A nanobody against a helical face of Cas2

A tyrosine stands out on this face of the target, offering a broad aromatic ring to anything that settles against the helices around it. The target is the CRISPR-associated endoribonuclease Cas2 from Actinomycetes, and the binder is a nanobody. All structures and binding effects here are computed, and none has been measured.

Target sequence: MWAIVMFDLPVQTKEQRREATAYRHLLKDLGFQMVQLSVYARYSVTSATSLRLASTLSAYLPKGGEVRILRVTDRQWSQGFRFCNGDPSDIEQAPAPLLLF

Starting nanobody: QVQLVESGGSLVQPGGSLRLSCAASGRTSSLKVVGWFRQAPGKEREFVAAILLKTGITNYADSAKGRFTLSRDNTKNTVYLQMNSLKPDDTAVYYCAAALEYLDPVILGNYNYWGQGTQVTVSS

Backbone model:
């Protein structure tokens, strides 16, 4: 199961930019990887953490920001397409089984 | 093992200010979140504020917004709660708490370690 986090954070002031950077660091600390600017993904073996993840990301969301959380199955993720400059590119892979523990 | 020690609680007049400290010792490198809670006589312990130690992201309860400010000194493993414009309703024992995971900071059960508390009394 993949969790996909998408956000839109204000970045017009220096304080807002600092808060946006801190939120990105929080996502990395939660095990997310950046797949595109403002789009992060994390693989999970179980689906049991969705409400807890949503509560955590909401509690630390910068003022004026918006966050969305979607989940997709391993099949849906693997069947996705990625293009760079119009050319096909590899999609992000689930981590090795040892890393899932 | 982590130990948390609060300090700075005192008697103060309404409108006054206090700065509380929460010093962490032991295996502190695993700590992710420090929160402040308070418990007034006859009431349940309630959330005041929390800070993420790595990034400095904060969350404040409505009763604390605009009056209280969290800060951290990671070199001293200490978190500070600056309390300004104190009111009699702020009278409580203030507790520091620390969590090993990034979880909803308002939930007491998410915290792994608790301090002994420091008394804040606001009265004329």

Numbering runs sequentially along each chain, with no antibody scheme. That tyrosine is the target's Y60, which forms a hydrophobic patch with A22, L26 and A59, bordered by the acidic D29. The nanobody meets it through CDR2 and CDR3. Every substitution is in the nanobody, and each variant is compared with the baseline, the best design so far.

We begin with P105A in CDR3, which gives a predicted loss. Proline rests against the target's A59 and Y60, whereas the alanine variant cannot be placed reliably. The ring probably supplies both nonpolar surface and loop rigidity.

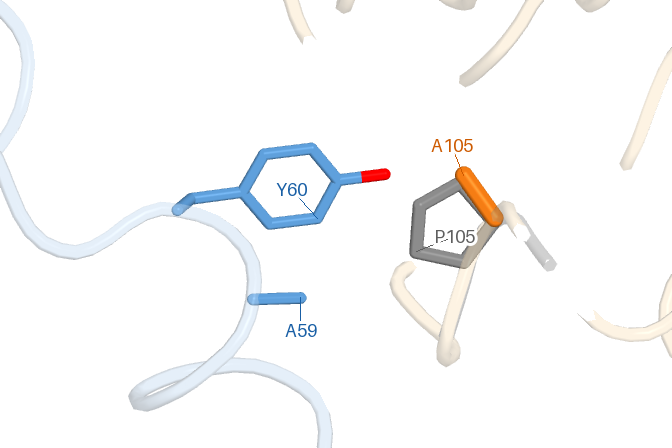
P105A beside target A59 and Y60, with the old side chain gray, the new one orange and target residues blue. The close-ups each come from a single predicted structure, whose polar contacts are dashed; only those that persist from model to model count as bonds in the text.

Y102R, also in CDR3, is predicted to diminish binding. The tyrosine lies across the target's L26, D29 and L30 and hydrogen-bonds to D29. Arginine could in principle pair with that aspartate, but it is likely a poor cover for the leucines, and its placement is uncertain.

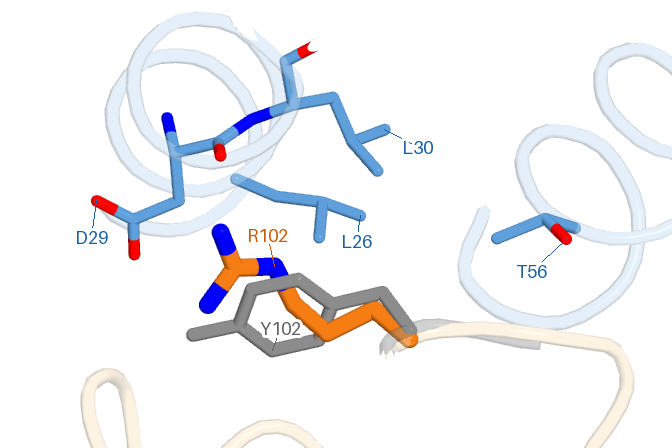
Y102R overlaid on the earlier pose, with target L26, D29, L30 and T56.

In CDR2, L52F underperforms in silico. The leucine nestles against the target's L26 and Y60, and with phenylalanine no dependable binding mode emerges. Both are hydrophobic, so shape is the likelier problem.

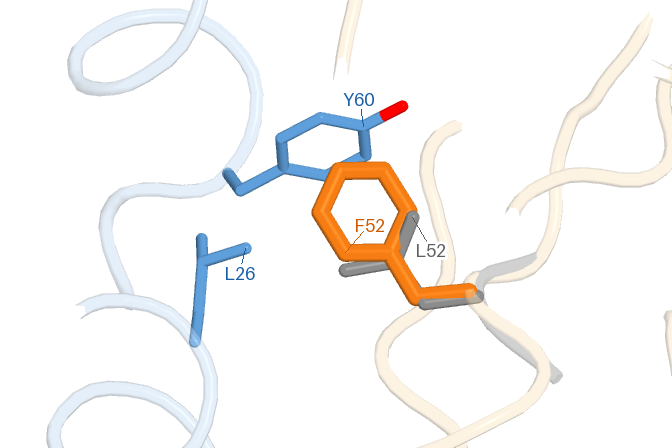
L52F overlaid on the earlier pose, with target L26 and Y60.

I57L, further along CDR2, brings a large predicted gain. Isoleucine touches the target's A22, L26 and Y60; leucine keeps these and reaches E19 and Y23 too, while the nanobody's N59 settles against target A59. Leucine branches one carbon farther from the backbone, which seems to fit this surface better. This is the new baseline.

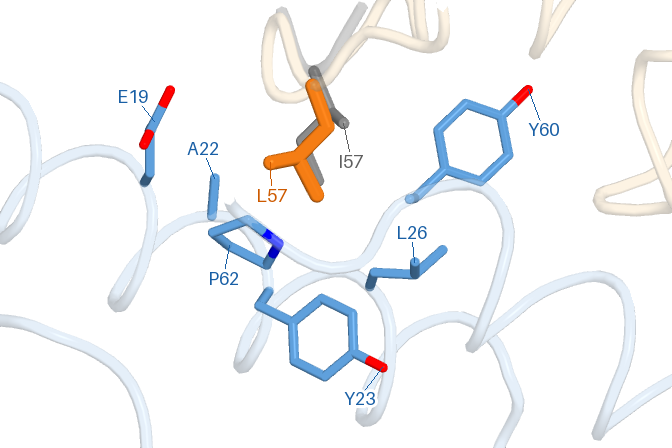
I57L among target E19, A22, Y23, L26, Y60 and P62.

With D104T in CDR3, predicted binding is improved. Aspartate sits against the target's S55, while threonine only brushes S55 and T56, so the contacts do not explain the gain. Shedding a charge at the interface may help. We carry T104 forward alongside L57.

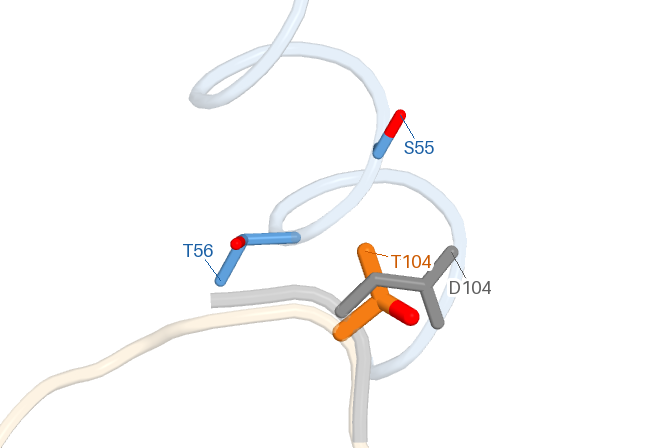
D104T near target S55 and T56.

L52Y produces a large predicted loss. Leucine's fit against target L26 and Y60 gives way to a complex that cannot be modelled with confidence. Like phenylalanine, tyrosine may be too bulky here.

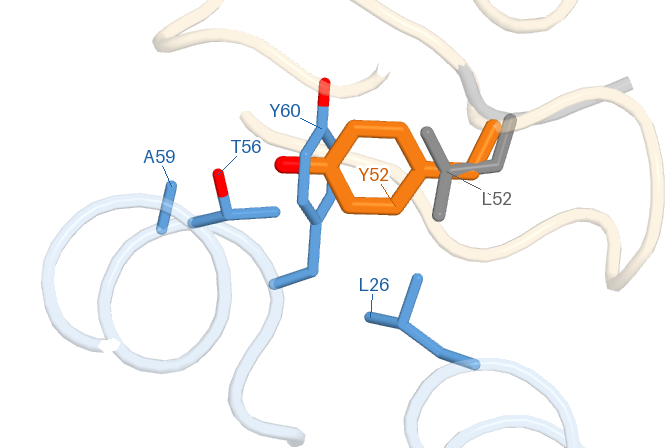
L52Y overlaid on the earlier pose, with target L26, T56, A59 and Y60.

L52F, now on the current baseline, is predicted to diminish binding sharply. Again no reliable arrangement replaces the leucine's contacts with target L26 and Y60, which suggests that the ring itself is unwelcome, with or without a hydroxyl.

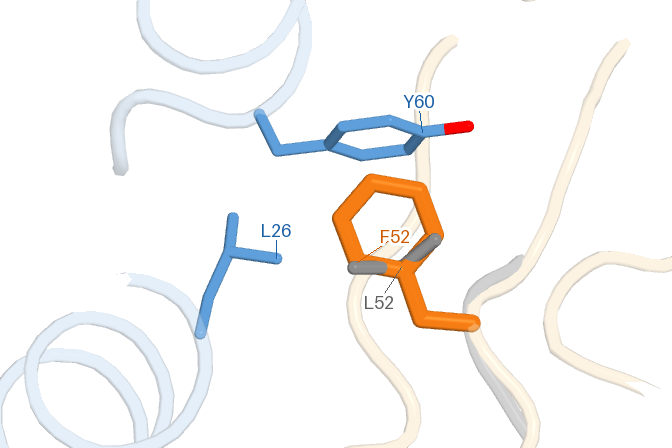
L52F overlaid on the earlier pose, with target L26 and Y60.

Repeating P105A on this baseline reduces predicted binding. Where proline meets target A59 and Y60, alanine merely grazes Y60. Hydrogen bonds also vanish elsewhere, from the nanobody's N59 to the backbone of target A59 and from its Y102 backbone to target T56. The proline may help hold its neighbors in position.

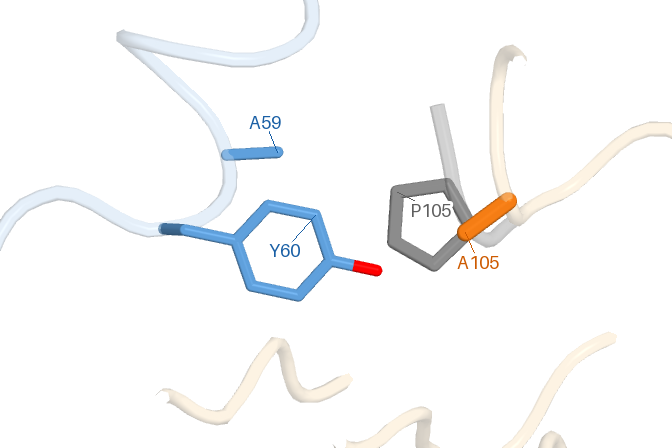
P105A beside target A59 and Y60.

The pair L57V/P105I underperforms badly in silico and leaves the binding mode unresolved. Valine is shorter than the leucine that reaches target E19 and Y23, and isoleucine lacks the ring that rests on A59 and Y60. Either substitution could be responsible.

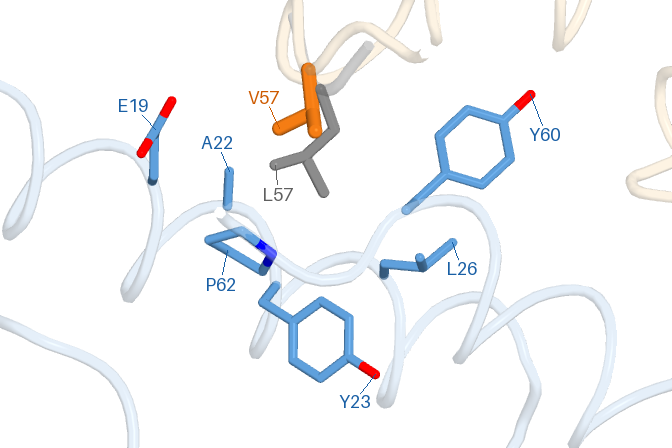
L57V overlaid on the earlier pose, with target E19, A22, Y23, L26, Y60 and P62.

For V33I/P105Y, the predicted loss is large. V33, in CDR1, only skims the target's Y60, and proline lies against A59 and Y60; the variant has no trustworthy placement. Both side chains grow and might crowd Y60, but we cannot separate their effects.

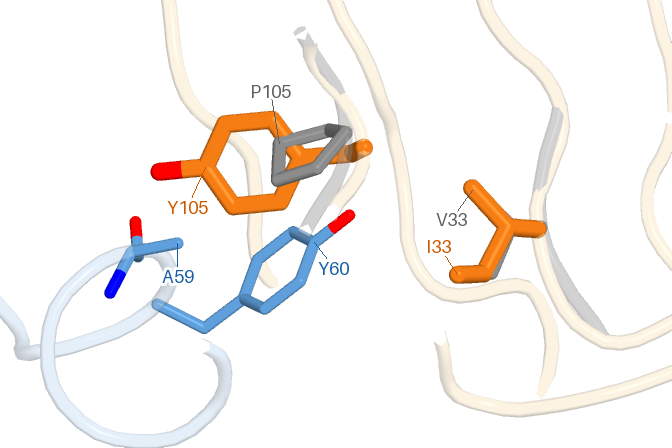
V33I/P105Y overlaid on the earlier pose, with target A59 and Y60.

L103V in CDR3 leaves predicted binding essentially unchanged. In this baseline, leucine lightly touches target T56 and Y60, and valine keeps only the touch on T56. The nanobody's Y102 loses its backbone hydrogen bond to T56 at no evident cost. Position 103 looks peripheral, and we keep the leucine.

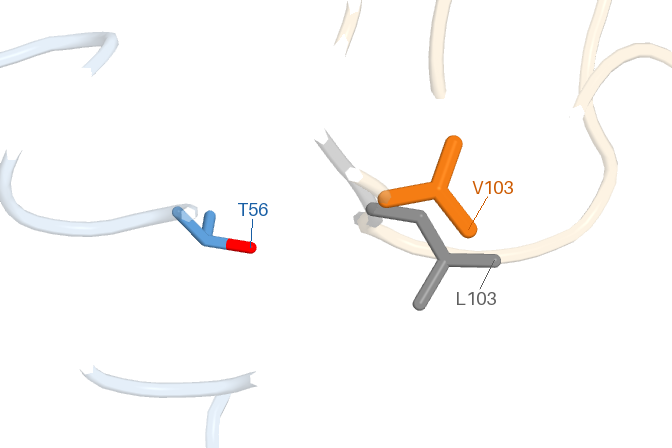
L103V near target T56.

Under T58G/P105R, predicted binding is greatly reduced. Glycine, like threonine at this CDR2 position, just skirts target A59 and Y60, but arginine finds no lasting contact in place of proline's. The hydrogen bonds lost with P105A disappear again. That points toward position 105, although glycine could also loosen CDR2.

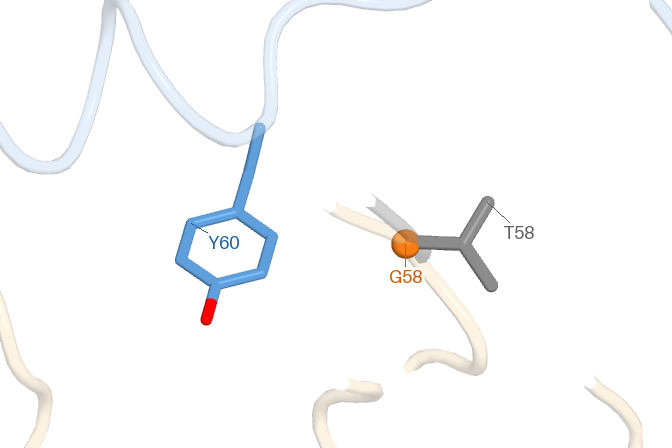
T58G near target Y60.

T55W/T104H is predicted to boost binding. In CDR2, threonine reaches only the target's A22, whereas tryptophan spreads over A22, H25, L26 and D29 and hydrogen-bonds to D29. Histidine turns a glancing touch on target S55 and T56 into firm contact with S55 and A59. In exchange, the nanobody's K54 loses its contact and salt bridge with D29, and its N59 leaves Y60. The added ring surface plausibly outweighs those losses, though neither substitution can be credited alone. Both join the baseline.

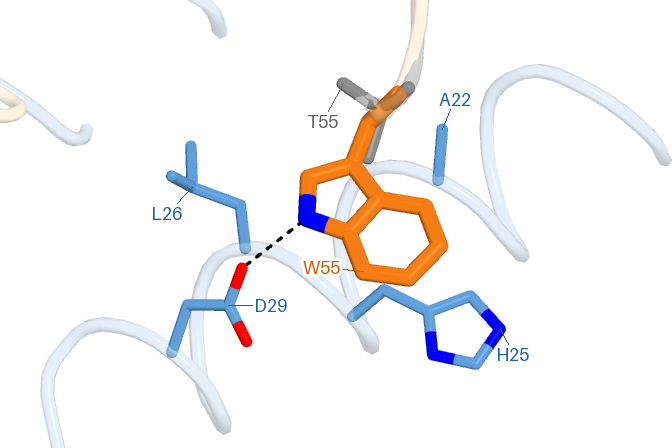
T55W against target A22, H25, L26 and D29.

V33D/N59D gives a large predicted loss, even though new contacts form. D33 hydrogen-bonds to the target's Y60, which valine only skimmed, and the nanobody's H104 backbone gains a bond to target T56. D59 lies against target A59 and Y60 but lacks asparagine's bond to the A59 backbone. Aspartate has no amide hydrogen to donate, and placing two negative charges beside a hydrophobic patch is probably costly.

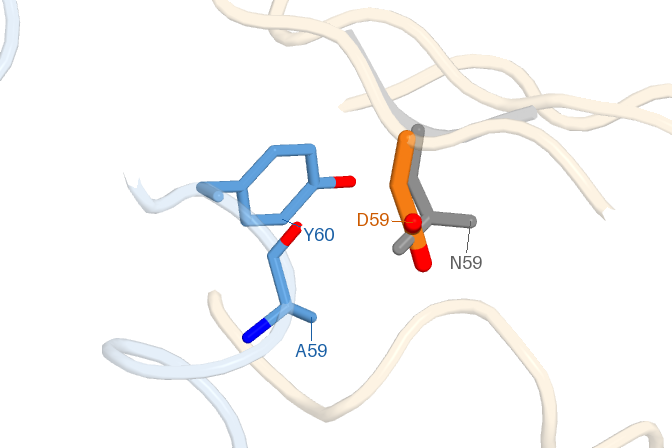
N59D beside target A59 and Y60.

L52P/Y102F falls far below the baseline in silico. Proline keeps leucine's contact with target Y60 but loses L26. Phenylalanine still covers L26 and D29, but gives up L30, the hydroxyl's bond to D29 and the backbone bond to T56. Both positions lose contacts, so the blame cannot be assigned.

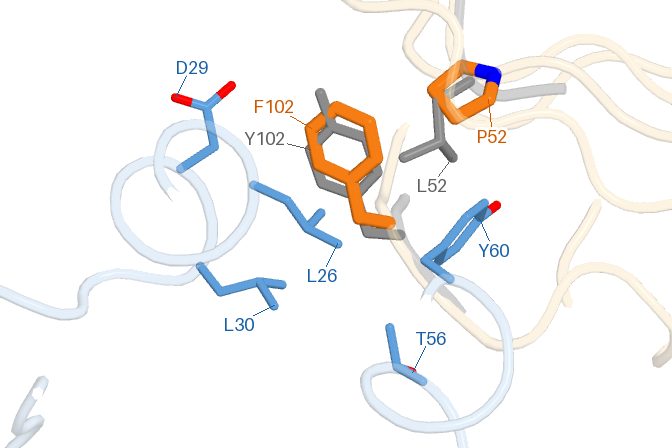
L52P/Y102F with target L26, D29, L30, T56 and Y60.

L103Q makes little difference to predicted binding. Leucine now leans on the target's R52, while glutamine faintly touches T56 and Y60. The nanobody's W55 slips off target L26, and Y102 loses its backbone bond to T56. Position 103 again appears tolerant, and the baseline stays.

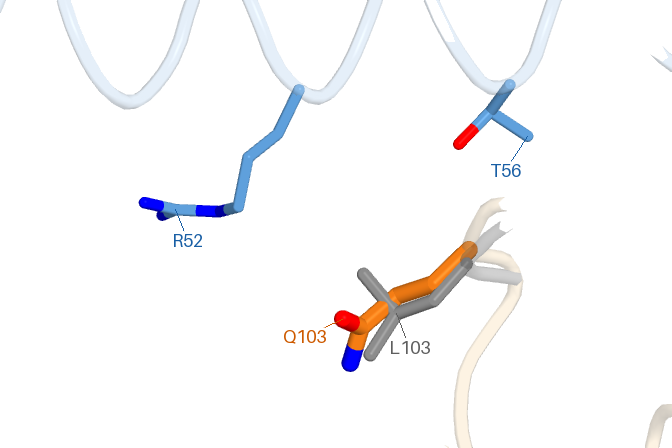
L103Q near target R52 and T56.

The best design overall carries T55W/I57L/D104H. It far outperforms the starting nanobody in silico, and its interface is modelled with confidence.

Final nanobody: QVQLVESGGSLVQPGGSLRLSCAASGRTSSLKVVGWFRQAPGKEREFVAAILLKWGLTNYADSAKGRFTLSRDNTKNTVYLQMNSLKPDDTAVYYCAAALEYLHPVILGNYNYWGQGTQVTVSS

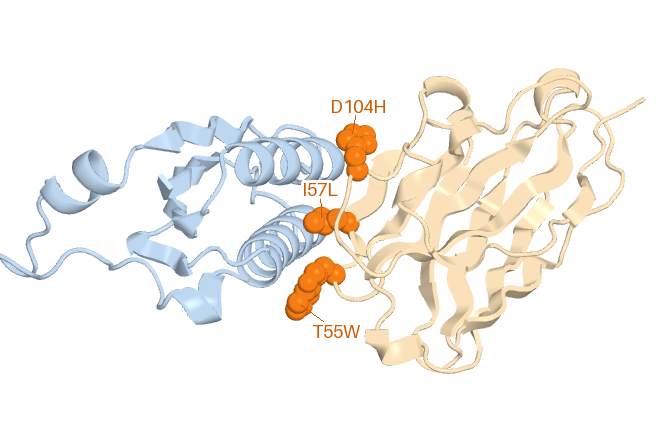
The final complex, with the target pale blue, the nanobody pale orange and side chains that differ from the start as orange spheres.

So what does this target want? The predictions favor well-fitted hydrophobic cover for its L26 and Y60: leucine at nanobody position 52, leucine at 57 reaching toward target Y23, and proline at 105 against target A59 and Y60. Around the target's D29, they favor rings that also donate a hydrogen bond, namely the nanobody's Y102 and W55, the latter tested only together with H104. They also support keeping the nanobody's N59 for its bond to the target backbone, while position 103 accepts valine or glutamine.

The predictions argue against aromatic rings at nanobody position 52, arginine at 102, replacing P105, and the pair of aspartates at 33 and 59. On this face, close shape matching appears to matter more than added charge.